Shaping a minibinder against an actinomycete response regulator

The target is a response regulator transcription factor from Actinomycetes, possibly just one domain of the protein. Its site combines a helical stretch from A15 to V26 with the nearby R13, T89 and the segment from K110 to Q116.

Target sequence: MTADVQVWIVDDRPAFRRVAAAMISVSAGFTVAGEAASGEDAVELIRTRFGDETGLILMDINMPGIGGIEATRRIRDRHPELAVVLMSTYDTSDLPEEVSQCGAAGYVHKEALTPQLLTRLWRDLSPPTAPFRFRTPPL

Starting binder, 92 residues: GESAEEVAARILDRRSAFLKKRYGSKRSPAFLRYASAIITGVEVYFEIRERGDDDDDSRSLLRMLRRFFREAFAGSPELRSALDAIFERALR

Structure prediction before any mutation:
């Protein structure tokens, strides 16, 4: 019996985190493991709270401070087993090259985040250490 | 107008049989998680509407919620039509 994928939600908007957590809570095979409001808080949260579980981080790109791309680099450097998927409202055709080069396993458009997307995303990220492999389909 | 709890109650009442069939009794952990997620989504919808927020982030949240509800209630065309009307008002 495979344990649930532990999901960490990183976004500076409380309303987004509420909705994302609700969606993850109804997604079979996934559990909300934690939330952070900034890249800096995410790096610290993972350092102190992440154990040996199977983990997925949904990381917003556009946050004040270090932001999602730099947070991804720091987390992946220390925890290469954690899958990090970046999120934003930008079209994938407009993403900076750093998105595919920071160690993220993929990218999703925030509006496309649903239980069905989570299932497809996780299936396509196996193994979770693989280079950038997943992008949301067009909206 | 109608409060977030009143809208959520109407949605849950209309779809109680659907959710019961899919998740068992109304008191099962799975059913309670779905009810909670629906209530959360409706609360966020009305928070955006009451504040009059029309920025890109608020509109993106409304579209995310619309997609979530459409997926959650894909088996009920009547509920999907009602939900579409609610979100059309908010995104107009």
């Amino acid at each position: 019996m495979t344990a649930d994928v532990q999901v960490w939600i990183v976004d500076d908007r409380p309303a987004f985190r509420r909705v994302a957590a609700a969606m993850i809570s109804v997604s079979a095979g996934f559990t909300v493991a934690g939330e952070a409001a900034s890249g800096e808080d995410a790096v610290e949260l993972i350092r102190t709270r992440f154990g040996d579980e199977t983990g997925l981080i949904l990381m917003d790109i556009n946050m004040p401070g270090i932001g999602g791309i730099e947070a991804t680099r720091r987390i992946r450097d220390r925890h290469p087993e954690l899958a990090v998927v970046l999120m934003s409202t930008y079209d994938t055709s407009d993403l900076p090259e750093e998105v595919s080069q920071c160690g993220a396993a993929g990218y999703v458009h925030k509006e496309a985040l649903t239980p069905q997307l989570l299932t497809r995303l996780w299936r396509d990220l196996s193994p979770p250490t693989a280079p950038f492999r997943f992008r949301t389909p067009p909206l | 107008g109608e409060s977030a709890e009143e809208v959520a109650a109407r949605i849950l009442d209309r779809r109680s049989a659907f959710l019961k069939k899919r998740y068992g009794s109304k008191r099962s952990p799975a059913f309670l998680r779905y009810a909670s997620a629906i209530i959360t989504g409706v609360e966020v919808y009305f928070e955006i509407r009451e504040r009059g927020d029309d920025d890109d982030d608020s509109r993106s949240l409304l579209r995310m919620l619309r997609r979530f509800f459409r997926e959650a209630f894909a088996g009920s065309p009547e509920l999907r039509s009602a939900l579409d009307a609610i979100f059309e008002r908010a995104l107009r």

The binder meets the site with its second and third helices. All structures and binding outcomes here are predicted by computation, not measured. Each step alters the binder and is compared with the current lead, the best design so far, which at first is the starting one.

Step 1. In the predictions, R63N+F68L appears to compromise binding severely. On the binder's third helix, N63 still touches target E111 but cannot keep arginine's salt bridge. L68 retains target M23 and P115 but falls short of V26, and binder E71 loses its hydrogen bond to target T114. Either change could be responsible, and neither is kept.

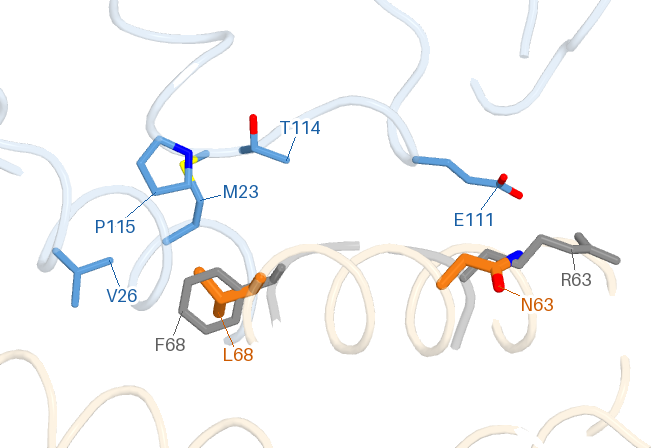
R63N+F68L near target M23, V26, E111 and P115, with old side chains gray, new ones orange and target residues blue. Here and below, any dashes link polar atoms that lie close in one sampled model; the description keeps to bonds found in a majority of the models.

Step 2. Carrying R33L+F68M, the binder is predicted to be far weaker than the current lead. Originally R33, on the second helix, hydrogen-bonds to the backbone of target S25, which a leucine side chain cannot do. The variant has no reliable modelled placement, so its contacts cannot show which change matters more.

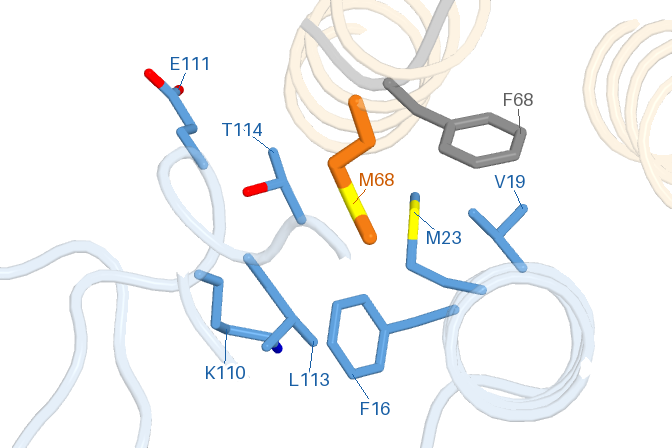
F68M with target F16, V19, M23 and L113.

Step 3. E43M leaves the predicted hold on the target about as it was. The second helix gives up a salt bridge to target R18, and methionine finds no lasting partner. The bridge seems dispensable, perhaps because binder E47 also pairs with R18. The lead keeps E43.

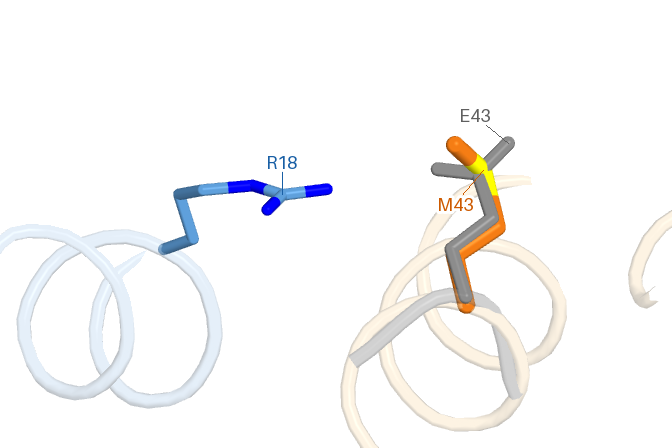
E43M beside target R18.

Step 4. By the calculations, F68Q appears to weaken binding. Glutamine still touches target M23 and adds a hydrogen bond to the backbone of target L113, but it loses V26 and P115. A polar bond is apparently poor compensation for an aromatic ring covering this nonpolar patch.

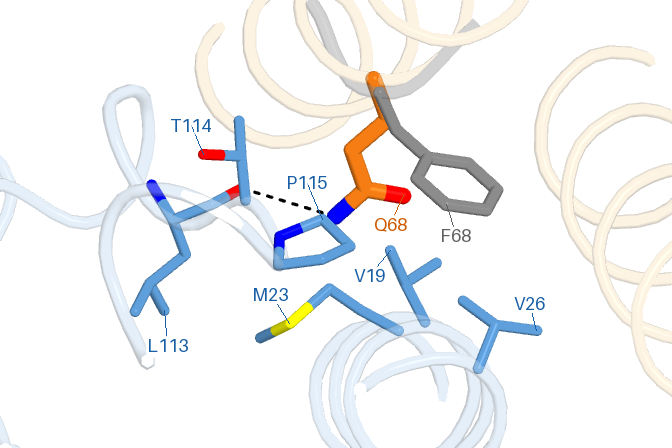
F68Q among target M23, V26, L113 and P115.

Step 5. With L61A, the binder is expected to be weaker than the current lead. From the third helix, leucine rests against target A15, F16 and V19, whereas alanine reaches only A15. A lone methyl group probably buries too little of this hydrophobic surface.

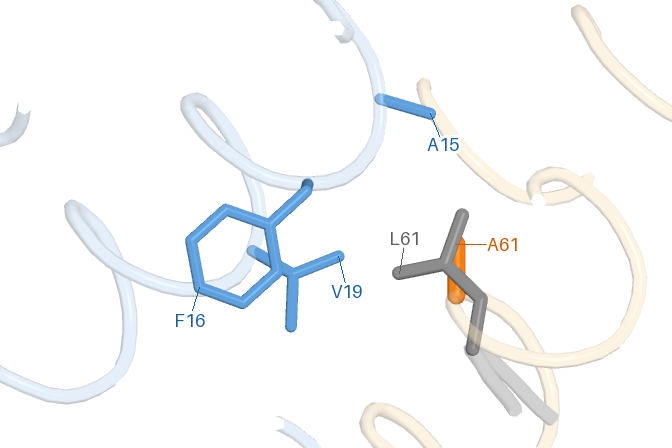
L61A facing target A15, F16 and V19.

Step 6. L65G makes the modelled grip much looser. The third helix loses leucine's contact with target V19. Farther off, binder D57 trades its salt bridge with target R13 for a backbone hydrogen bond, and binder R51 comes close to that same positive residue. Glycine may both leave a cavity and destabilize the helix, letting the interface shift.

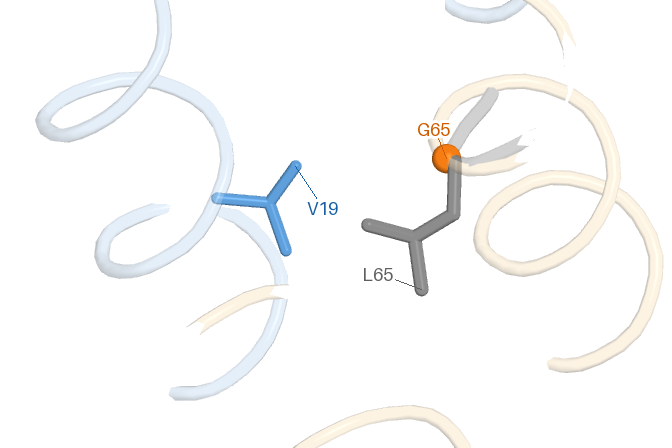
L65G next to target V19.

Step 7. In the models, V44P+F68L appears to impair binding greatly. V44 had contacted target V19 from the second helix, and the variant cannot be placed on the target with confidence. Proline may distort that helix, but the ring at position 68 goes too, so the effects cannot be separated.

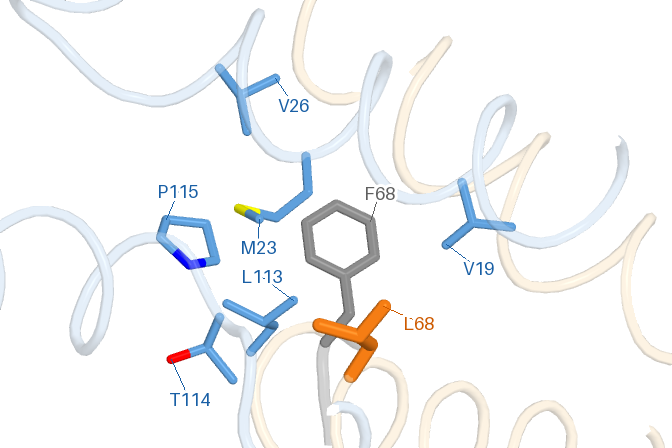
F68L with target M23, V26 and P115.

Step 8. Carrying F68D, the binder is predicted to be much weaker than the current lead. No dependable bound arrangement emerges. Aspartate is short and charged, and burying it where the ring met target M23, V26 and P115 would probably cost more than burying the neutral glutamine of step 4.

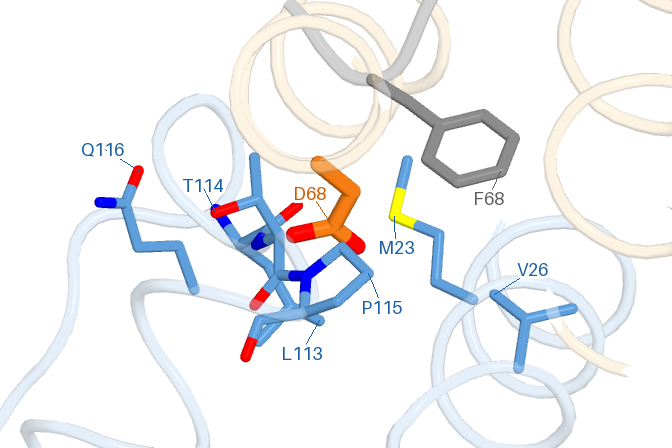
F68D laid onto the earlier design's pose, near target M23, V26 and P115.

Step 9. R63P leaves the computed hold far looser. Proline only grazes target E111, and the salt bridge is gone. Binder S60 and R67 also lose their hydrogen bonds to E111, suggesting that proline disturbs this stretch of helix as well as removing a charge.

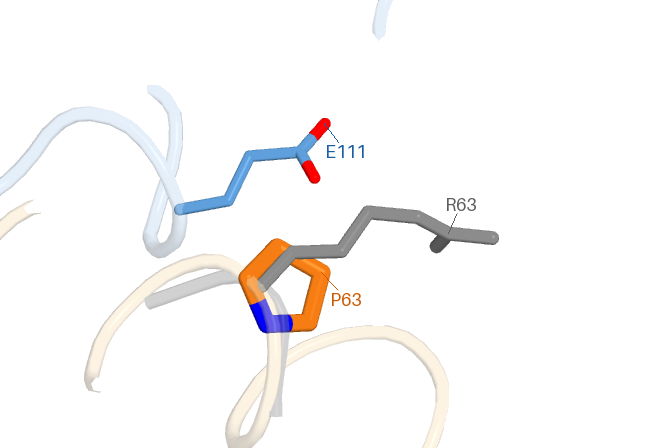
R63P opposite target E111.

Step 10. In the predictions, S60H appears to boost binding. Like serine, histidine touches and hydrogen-bonds to target E111 from the third helix, but it also reaches target T89. The larger ring plausibly adds contact surface while preserving the polar interaction. This design becomes the current lead.

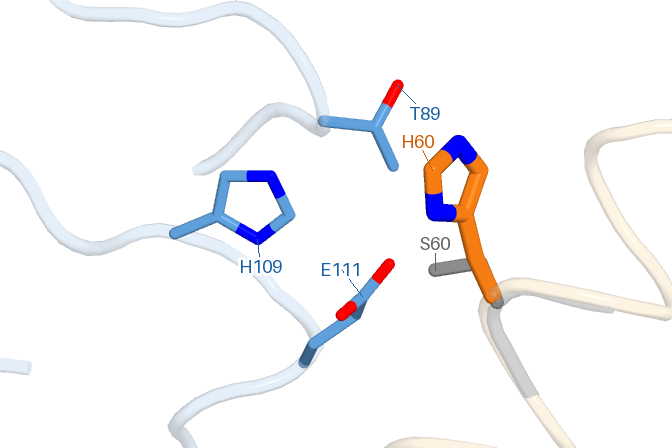
S60H with target T89, H109 and E111.

Step 11. With R63A+R67P, the binder is expected to be far weaker than the current lead. In the lead, R63 pairs with target E111, while R67 bonds to that residue's backbone and touches target A112 and T114. The variant's position on the target is uncertain. The missing charge, a proline within the helix, or both could be the cause.

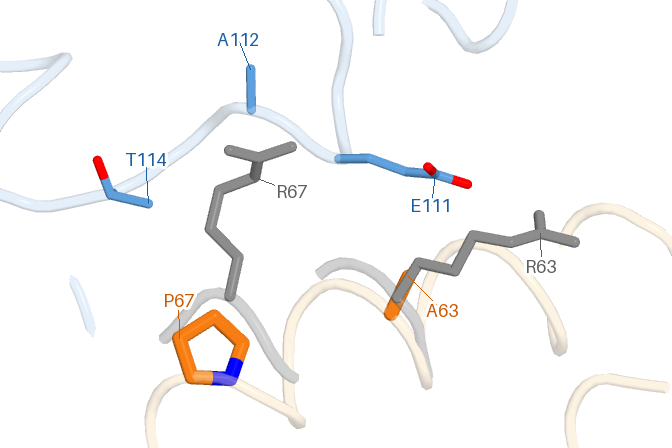
R63A+R67P near target E111, A112 and T114.

Step 12. M64F+R67S tightens the predicted hold. F64, on the third helix, keeps methionine's contacts with target F16, V19, A20 and L113, though not M23. S67 preserves the hydrogen bond to the backbone of target E111 while giving up A112 and T114. The rigid ring may fill its hydrophobic recess better, but the gain belongs to the pair, and both changes enter the lead.

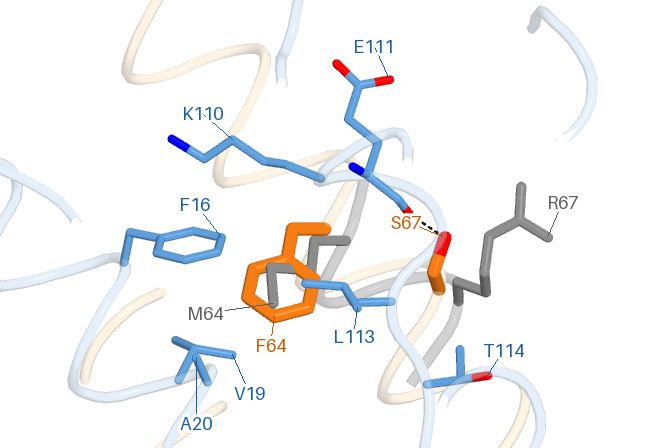
M64F+R67S among target F16, V19, A20, E111 and L113.

Step 13. By the calculations, F64L appears to be roughly neutral. Leucine retains target F16, V19 and L113, and exchanges A20 for E111. The recess therefore seems to accept a bulky hydrophobic side chain whether or not it is aromatic. F64 stays.

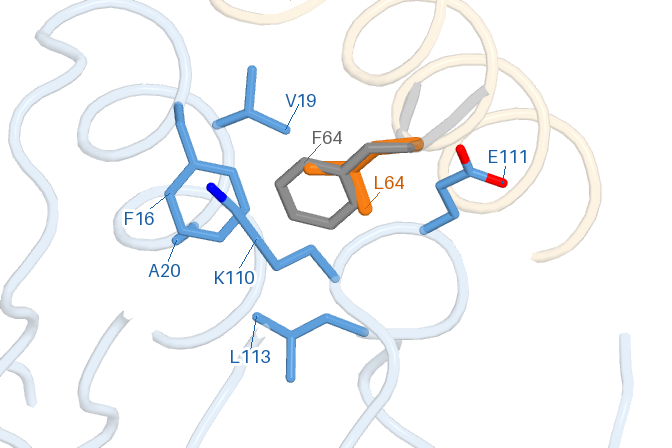
F64L beside target F16, V19, A20, E111 and L113.

Step 14. Carrying L61V, the binder is predicted to be stronger than the current lead. By now leucine touches only target A15 and F16, and valine keeps both, while binder V44 gains contact with target R18. Valine may let the helices settle closer without losing F16, as alanine did in step 5. The change is carried forward.

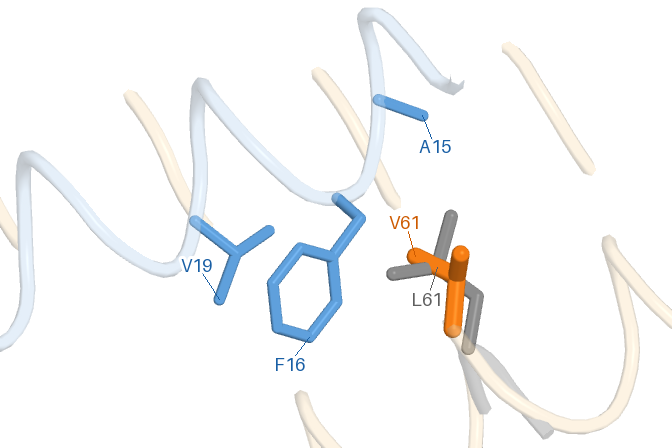
L61V facing target A15, F16 and V19.

Step 15. H60K+R63S leaves the modelled grip much looser. K60 touches target T89 but loses E111, and S63 touches E111 without a salt bridge. New contacts from binder Y34 to target V26, and from binder F68 to target V26 and P115, do not compensate. The lost polar bonds to E111 are the likely cause, though the share of each change is unknown.

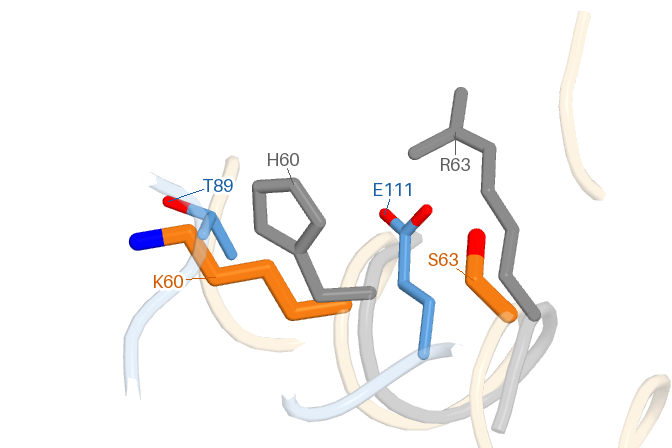
H60K+R63S near target T89 and E111.

Step 16. In the models, V44A appears to compromise binding badly. Valine lies against target R18 and V19, which alanine scarcely reaches. Binder R33 loses its bond to target S25, and binder E43 its bridge to R18, although binder Y34 and F68 gain the same contacts as in step 15. Valine's bulk probably helps seat the second helix.

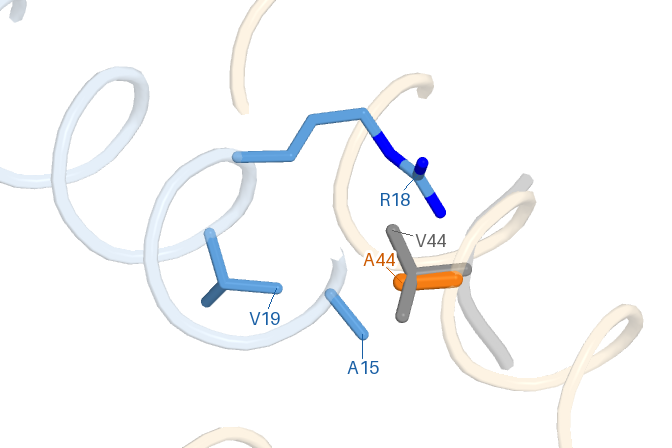
V44A beside target A15, R18 and V19.

Step 17. With T40I+A72L, the binder is expected to be stronger than the current lead. On the second helix, I40 meets target R18 and A22 as threonine did, but with a wholly nonpolar side chain. On the third, L72 brushes target V26 where alanine had no stable contact, and binder F68 regains target V26 and P115. Added hydrophobic burial is a plausible reason, although neither change is tested alone. Both are kept.

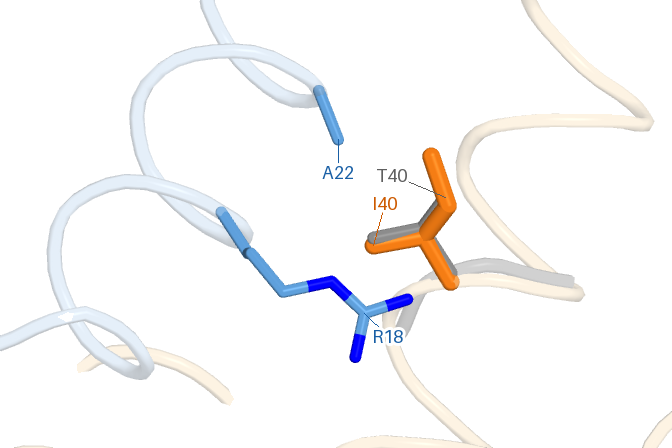
T40I against target R18 and A22.

The best design overall carries T40I+S60H+L61V+M64F+R67S+A72L. It is predicted to bind far better than the starting design, and its interface is modelled with confidence.

Final binder: GESAEEVAARILDRRSAFLKKRYGSKRSPAFLRYASAIIIGVEVYFEIRERGDDDDDSRHVLRFLRSFFRELFAGSPELRSALDAIFERALR

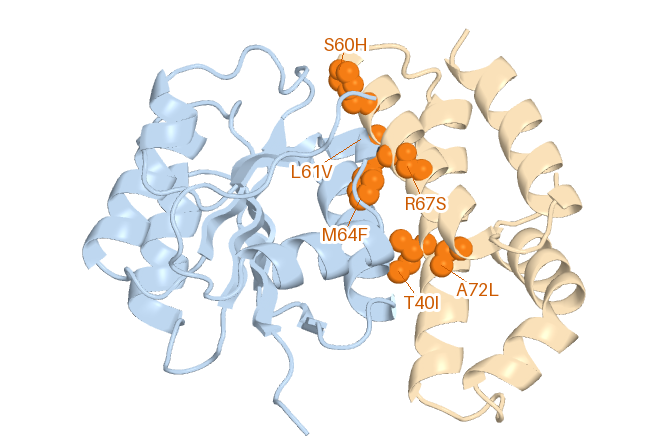
The whole final complex, with the target pale blue, the binder pale orange and side chains that differ from the start as orange spheres.

The predictions favor a well-filled hydrophobic center. Binder position 68 does best with phenylalanine against target M23, V26 and P115, and position 64 takes phenylalanine or leucine against target F16, V19 and L113. Valine at 44 and leucine at 65 cover target V19, while valine at 61 suits target A15 and F16. Isoleucine at 40 and leucine at 72 are favored as a pair.

At the polar rim, the models favor binder H60 and R63 engaging target E111, with position 67 bonding to its backbone, for which serine suffices alongside F64. Acidic binder residues face target R13 and R18, although E43 appears replaceable. The changes to avoid are polar or charged side chains at 68, alanine at 44 or 61, glycine at 65, proline within the contacting helices and, probably, any loss of the salt bridge to target E111.